The starting design was an 83-residue minibinder against CsgB, the minor curli subunit of Escherichia coli. It laid two helices across a largely hydrophobic sheet of the target and paired a short C-terminal strand with the target's own strand.

Target sequence: ADRNRSHWSTSKTPSYTKSVSWQHHQSSFNQAAIIGQAGTNNSAQLRQGGSKLLAVVAQEGSSNRAKIDQTGDYNLAYIDQAGSANDASISQGAYGNTAMIIQKDSGNKANITQYGTQKTAIVVQRQSQMAIRVTQR

Starting binder: DEEEELEEIEEEYARKVKKMARKLLRAKRKAIKSDDNTIEELLKAVLKFVKNVKKLDKETEKLAKRKGLKKKKPFAEVILLDD

Predicted structure:
Amino acid sequence: ADRNRSHWSTSKTPSYTKSVSWQHHQSSFNQAAIIGQAGTNNSAQLRQGGSKLLAVVAQEGSSNRAKIDQTGDYNLAYIDQAGSANDASISQGAYGNTAMIIQKDSGNKANITQYGTQKTAIVVQRQSQMAIRVTQR
Amino acid sequence: DEEEELEEIEEEYARKVKKMARKLLRAKRKAIKSDDNTIEELLKAVLKFVKNVKKLDKETEKLAKRKGLKKKKPFAEVILLDD
Repeated sequence: ADRNRSHWSTSKTPSYTKSVSWQHHQSSFNQAAIIGQAGTNNSAQLRQGGSKLLAVVAQEGSSNRAKIDQTGDYNLAYIDQAGSANDASISQGAYGNTAMIIQKDSGNKANITQYGTQKTAIVVQRQSQMAIRVTQR
Repeated sequence: DEEEELEEIEEEYARKVKKMARKLLRAKRKAIKSDDNTIEELLKAVLKFVKNVKKLDKETEKLAKRKGLKKKKPFAEVILLDD
């Protein structure tokens, strides 16, 4: 029954001068999904199923794609994309996990999958055309 | 040597991000113990981390510019920590 409390948050930006759009989705079970987007054609998709979950996406630039899928409890996910055509995906389960992806420049791809508990993975890609996949069990 | 200077800058950046990550994990443990305010405290910790990383990004750009470094090369850092 509690698994039916999953929520999807999707956001895409239009083109705006000096525009910043933020979406905040919070359920009564201590979930927070925060999406800040500036620029054009940025896309963020967040799903949270569980308790004590925080997901934050900050996108600046163009055509950046972010996806966060959280289940379990006490998981923290953060994606920060500043550039163009960067692709980031975080999938977390169990509990107590921390995942962060920070991408700059263009064409970077990062994927973090955490199956275990109390794992931390931080991926920083500051230059173009880097692909990184991290799986923690 | 331009390549050596870029490597030094990138290593210092990675070291500082790792230090910030450890502070974030400490704050996260505290947030989990707060129980009633877990999400609020997690958000505070993330915002502090974000502020510090953005400051570091600007400082790193200024340093590279002062040294006249124009060459870009792939840089990626993966930080794995067990709590």

All structures and binding outcomes here were computed, and none was measured. Each mutant was built on and compared with the reference, meaning the best design up to that point, initially the starting one. Mutations are always in the binder.

The first mutant combined Leu43Val and Ile79Ala. Leu43, in helix 2, lay against target Ile34 and Leu54, while Ile79, in the strand, made a backbone hydrogen bond to target Ile122. Predicted binding was much weaker. The pose shifted, Val43 reached only Ile34, and Ala79 lost the strand bond. Removing hydrophobic bulk probably loosened the fit, though either mutation could be responsible.

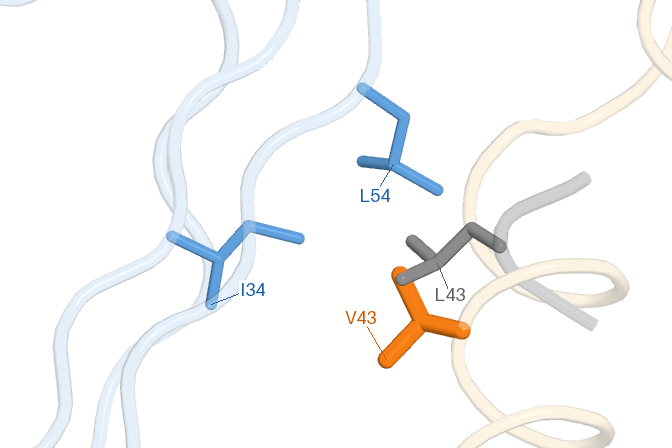
Leu43Val beside target Ile34 and Leu54, with the old side chain gray, the new one orange and target residues blue. In every panel, a dashed line is a polar contact in that particular model; the discussion ignores those that don't recur across predictions.

Lys28Phe replaced a helix 1 lysine that hydrogen-bonded to target Thr98 and the backbone of Gly96 and Asn97. It ranked about level with the reference and was not kept. In a shifted pose, the ring met target Phe29, Leu54, Tyr74, Asn75 and Leu76, so new packing may have offset the lost hydrogen bonds.

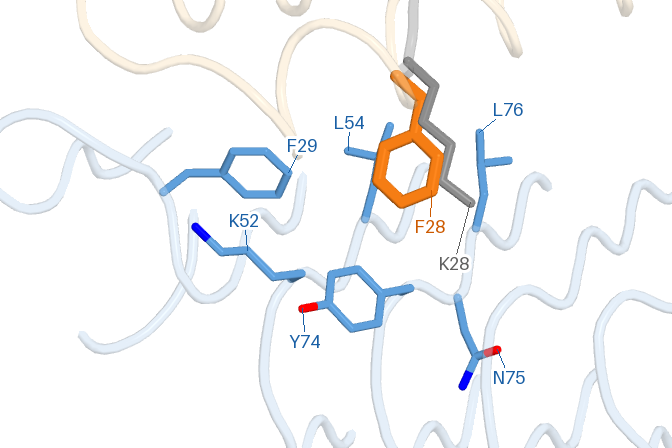
Lys28Phe with target Phe29, Leu54, Tyr74 and Leu76, the old binder overlaid on the new pose.

Leu42Phe enlarged a helix 2 residue resting on target Leu54. The modelled interface deteriorated sharply. Phe42 added target Leu76, but binder Asp35 and Thr38 lost hold of target Lys52, and Thr38 also left Tyr74. The ring seems to have been too bulky for that end of the helix to stay seated.

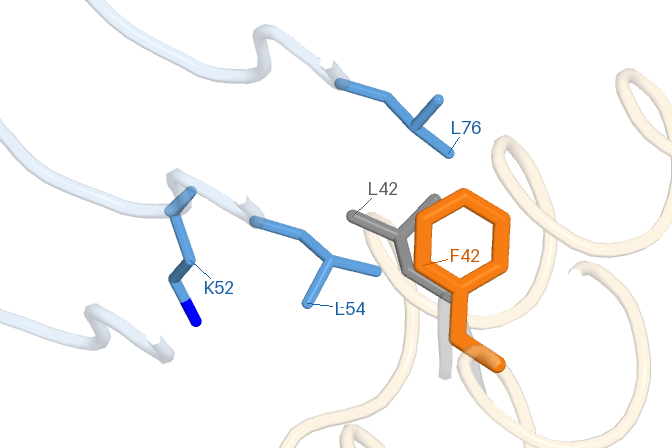
Leu42Phe near target Lys52, Leu54 and Leu76.

Leu42Phe was then paired with Glu77Asp, at a strand residue whose backbone bonded to target Val124. This mutant ranked far lower too. Asp77 kept that bond and gained a salt bridge to target Arg126, while Phe42 touched only target Leu76 and binder Thr38 again lost its contacts. The phenylalanine alone could account for the result.

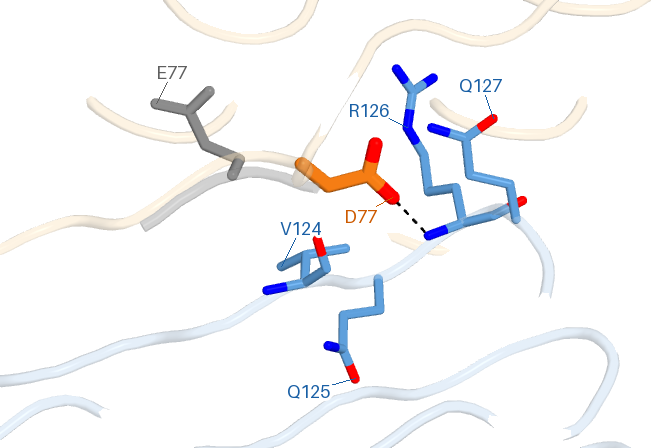
Glu77Asp alongside target Val124 and Arg126.

Leu80Gln put a polar side chain where the strand leaned on target Ala121. It was predicted to be harmless, with no advantage either. Gln80 reached target Val134 and hydrogen-bonded to Gln136, which plausibly made up for the leucine's contact.

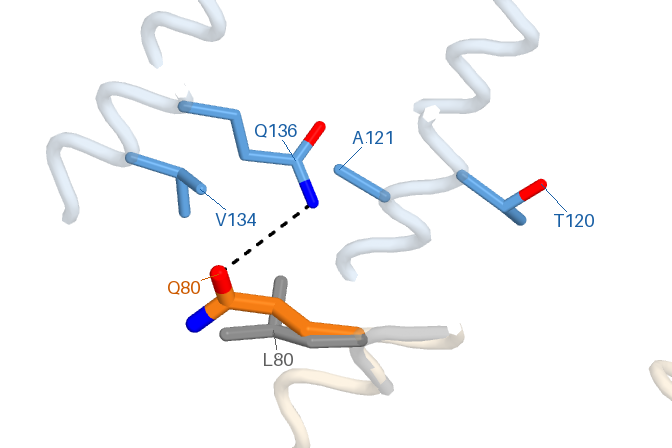
Leu80Gln among target Ala121, Val134 and Gln136.

Leu24Met and Phe49His changed two residues, one from each helix, that converged on target Met100. The pair came out far behind in the prediction. Both replacements still touched Met100, so the contacts don't explain the drop. A polar histidine and a more flexible methionine may simply have covered this greasy spot less well.

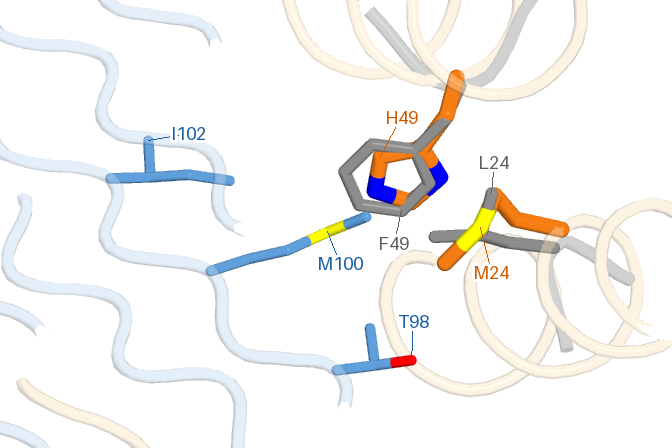
Phe49His and Leu24Met around target Met100.

Lys28Asn came with Thr60Tyr. The lysine had bonded to target Gly96, Asn97 and Thr98, whereas Thr60, in helix 2, only grazed target Arg126. Predicted binding fell steeply. Asn28 touched target Leu76 without those bonds, and Tyr60 found no lasting partner. Asparagine probably offered neither lysine's reach nor phenylalanine's surface, but the tyrosine may have contributed.

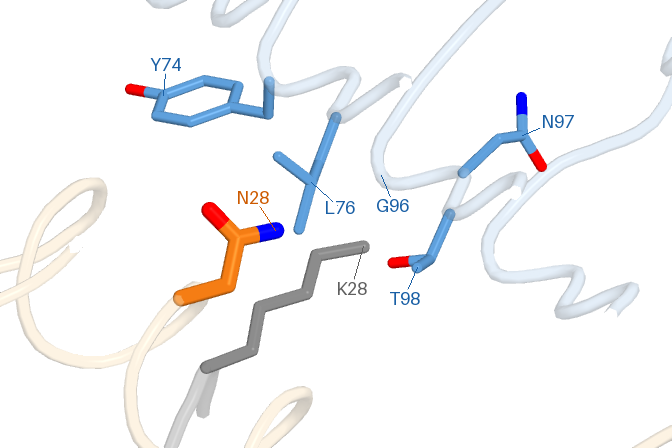
Lys28Asn with target Leu76, Gly96, Asn97 and Thr98.

Ala21Asp and Lys73His altered a helix 1 residue that brushed target Ile122 and a loop residue that brushed target Gln127. Together they were predicted to be very harmful. The pose moved, and although His73 hydrogen-bonded to target Arg126, binder Leu25 and Thr38 lost their contacts. Asp21 sat near target Thr120 and Ile122, and a charge over that mostly nonpolar surface is a plausible, unisolated cause.

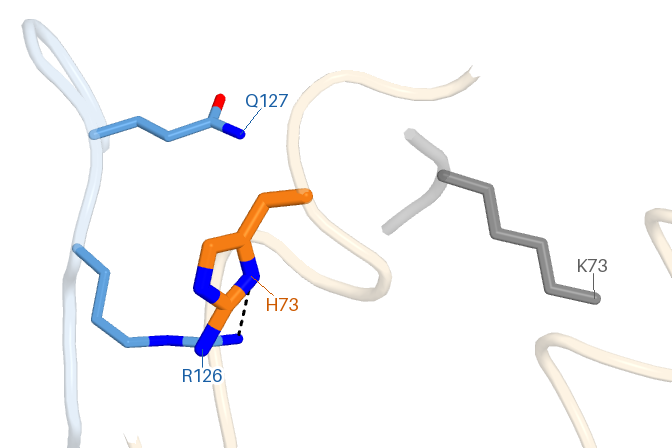
Lys73His beside target Arg126 and Gln127, the old binder overlaid on the new pose.

Ile32Thr and Phe49Ile shrank the helix 1 contact with target Tyr74 and the helix 2 contact with target Met100. The mutant ranked far lower. The prediction could not place the binder reliably, so there were no new contacts to interpret. Weakening two separate hydrophobic supports may have been too much.

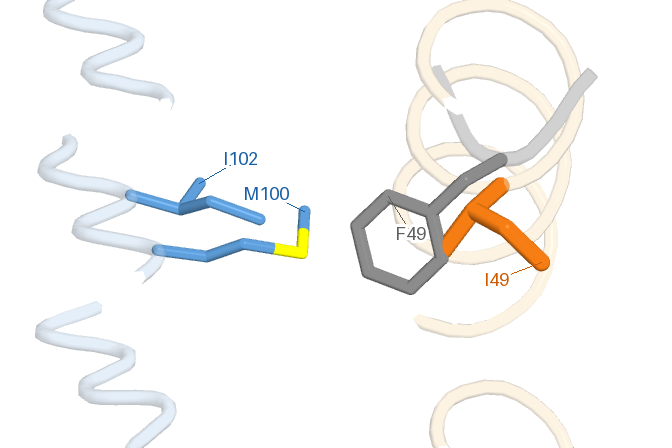
Phe49Ile with target Met100 and Ile102.

Ala76Trp enlarged a strand residue that only skimmed target Val124, Gln125, Met130 and Ile132. Predicted binding was essentially unchanged. The tryptophan also made just glancing contacts, and binder Glu61 lost its salt bridge to target Lys104. Apparently there was room for the ring but no pocket to reward it.

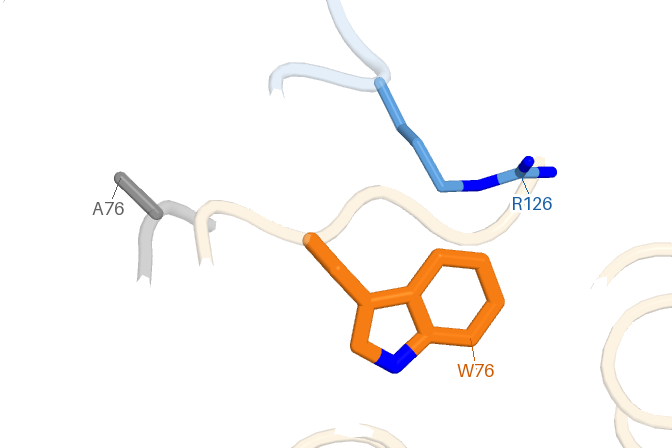
Ala76Trp near target Arg126, the old binder overlaid on the new pose.

Leu80Met returned to the strand position next to target Ala121. It came out even with the reference. Like glutamine, methionine extended to target Val134, apparently trading one modest contact for another.

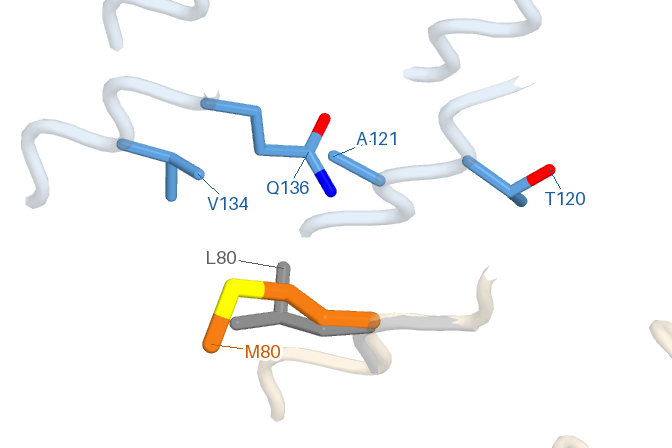
Leu80Met with target Ala121, Val134 and Gln136.

Leu80Val shortened that same neighbour of target Ala121. This ranked lower. Val80 made a backbone hydrogen bond to target Ile122 but had no firm side-chain contact, and binder Asp35, Thr38 and Ile39 each lost a distant interaction. Since leucine, glutamine and methionine were equivalent, reach seems to have mattered more here than polarity.

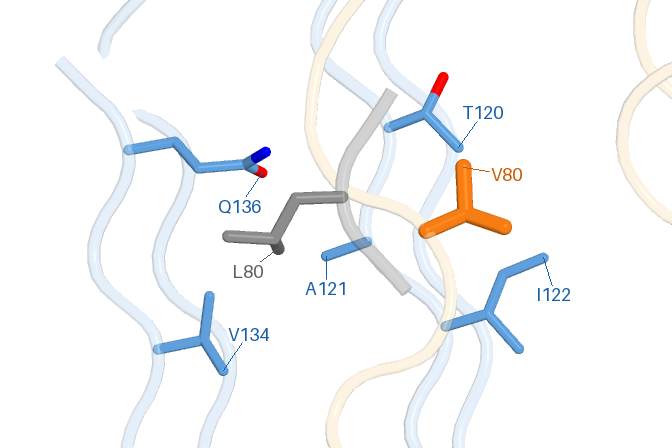
Leu80Val with target Ala121, Ile122 and Val134.

Thr38Tyr changed a residue near the start of helix 2 that touched target Lys52 and Tyr74. Predicted binding was stronger, and this became the reference. Tyr38 kept the same partners, and its ring probably covered more of the lysine's aliphatic stem and the target's aromatic ring. The gain came even though binder Ile39 lost target Leu53 and binder Asp82 lost its salt bridge to target Lys119.

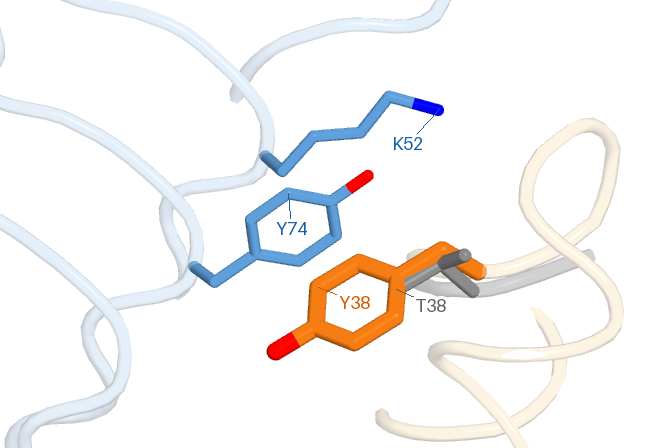
Thr38Tyr against target Lys52 and Tyr74.

Leu24Ile and Val53Ile were added to the Tyr38 design. There, Leu24 touched target Leu76 and Met100, while Val53, in helix 2, lightly met target Asp80 and Ile102. The modelled interface improved, and both mutations joined Tyr38 in the new reference. Ile24 retained only Met100, and Ile53 also came loosely within reach of target Tyr78 and Lys104. Snugger hydrophobic filling is possible, but the contacts give no clear explanation and neither mutation was tested alone.

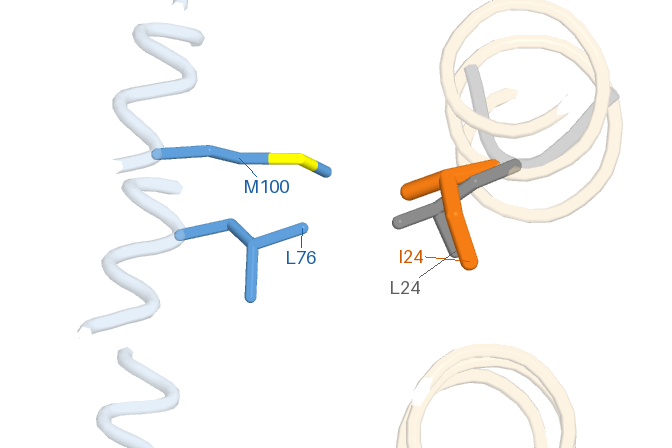
Leu24Ile with target Leu76 and Met100.

Lys72Glu and Ala76Ile followed. In this reference, the loop residue Lys72 formed a salt bridge with target Asp105 and touched Gln127, and Ala76 sat against target Gln125 and Met130. The mutant fell behind in the prediction. Glu72 had no stable partner, Ile76 met target Met130 and Ile132, and binder Phe75 lost its backbone bond to target Arg126. Reversing the charge near Asp105 is the likelier cause, as position 76 had earlier tolerated tryptophan, but the isoleucine cannot be cleared.

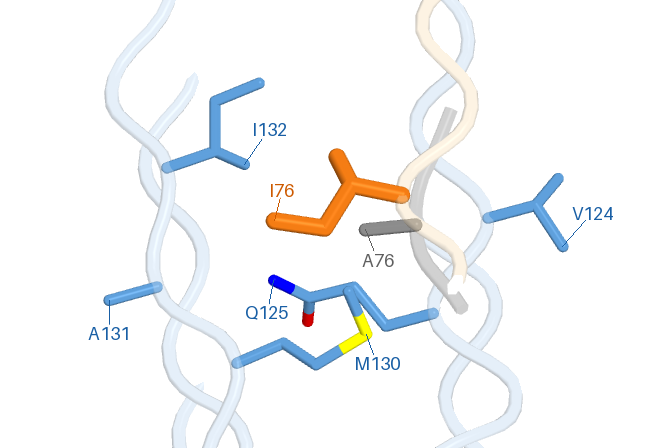
Ala76Ile with target Gln125, Met130 and Ile132.

Asp36Glu lengthened a residue in the loop between the helices that hardly reached target Asn30. The ranking held steady, and the reference stayed. Glu36 merely brushed target Phe29, as might be expected of a conservative swap at the rim.

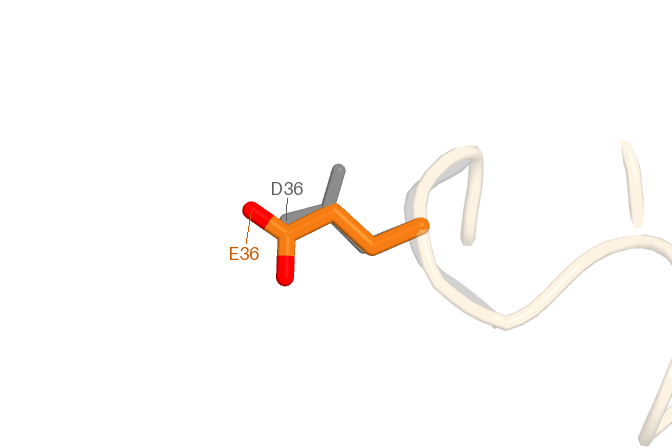
Asp36Glu, with no target residue close enough to be drawn.

Val46Thr was combined with Glu77Gln. Val46, in helix 2, rested on target Val56 and Leu76, and Glu77 paired through its backbone with target Val124. The combination was predicted to be neutral and was not adopted. Thr46 kept only Val56, Gln77 kept the backbone bond, and binder Asp57 lost a salt bridge to target Arg126. Threonine's valine-like shape and the intact strand pairing probably explain the tolerance.

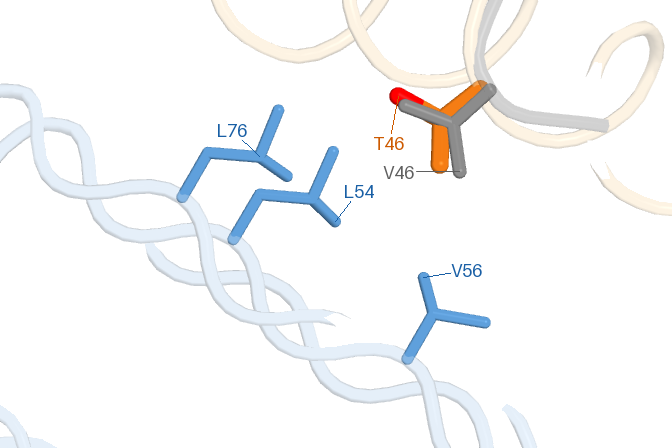
Val46Thr over target Leu54, Val56 and Leu76.

Leu25Tyr replaced a helix 1 leucine lying across target Thr98 and Thr120. Predicted binding weakened. Tyr25 only grazed Thr120, and binder Val17 came off target Ile102. The ring probably could not settle against the threonines as leucine had.

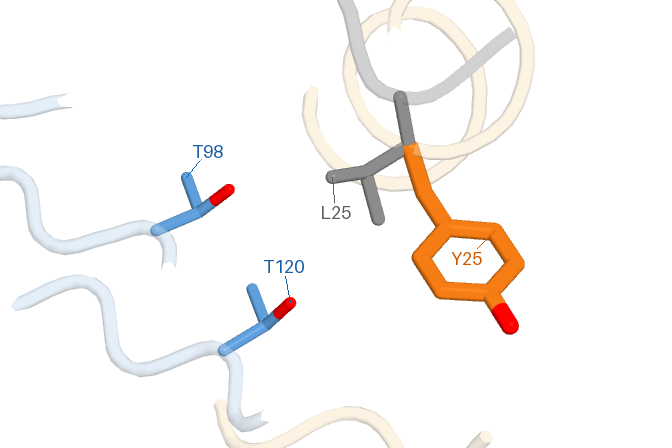
Leu25Tyr beside target Thr98 and Thr120.

Leu25Lys put a charge at the same spot over target Thr98 and Thr120. It was also predicted to be harmful. Lys25 made no persistent contact, and binder Glu10, Val17 and Val46 lost packing against target Arg126, Ile102 and Val56, respectively. Taken with the tyrosine, this suggests that the site suits a compact aliphatic side chain.

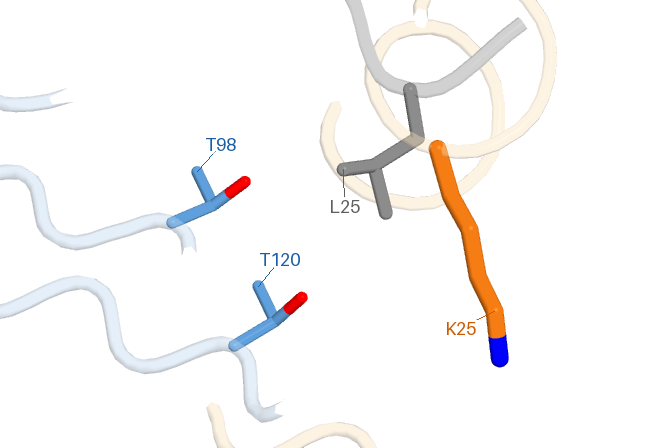
Leu25Lys beside target Thr98 and Thr120.

The best design overall carried Leu24Ile, Thr38Tyr and Val53Ile. It ranked far higher than the start, and its interface was predicted with confidence.

Final binder: DEEEELEEIEEEYARKVKKMARKILRAKRKAIKSDDNYIEELLKAVLKFVKNIKKLDKETEKLAKRKGLKKKKPFAEVILLDD

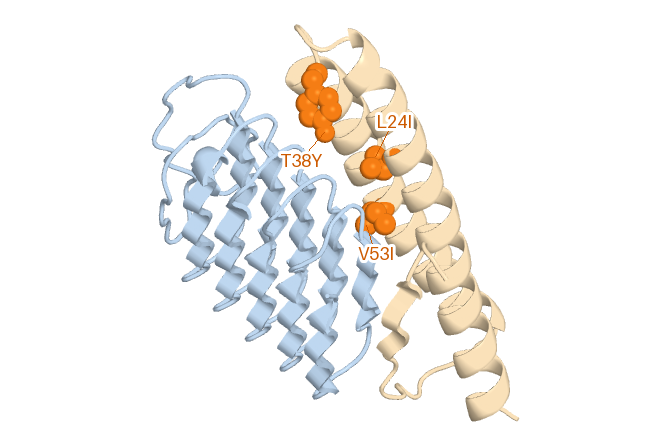
The final complex, with the target pale blue, the binder pale orange and the side chains that differ from the start as orange spheres.

For this target, the predictions favor a closely fitted hydrophobic face. On the binder, that means leucines at 42 and 43 over target Leu54 and Ile34, leucine at 25 over target Thr98 and Thr120, and Ile24 and Phe49 around target Met100, with Ile53 nearby. At one edge they favor tyrosine at binder position 38, against target Lys52 and Tyr74, with binder Ile32 also on Tyr74. Binder position 28 appears to need either lysine's hydrogen bonds or an aromatic ring's packing.

At the other edge, the favored arrangement keeps binder Phe75, Glu77 and Ile79 backbone-paired with target Arg126, Val124 and Ile122, a side chain longer than valine at binder position 80, and binder Lys72 facing target Asp105. Binder positions 36, 46, 76 and 77 showed some latitude.

The predictions argue most directly against phenylalanine at binder position 42, tyrosine or lysine at 25, and valine at 80. With less certainty, because these came in pairs, they also disfavor shrinking binder residues 28, 32, 43, 49 or 79, histidine at 49, and a negative charge at 21 or 72.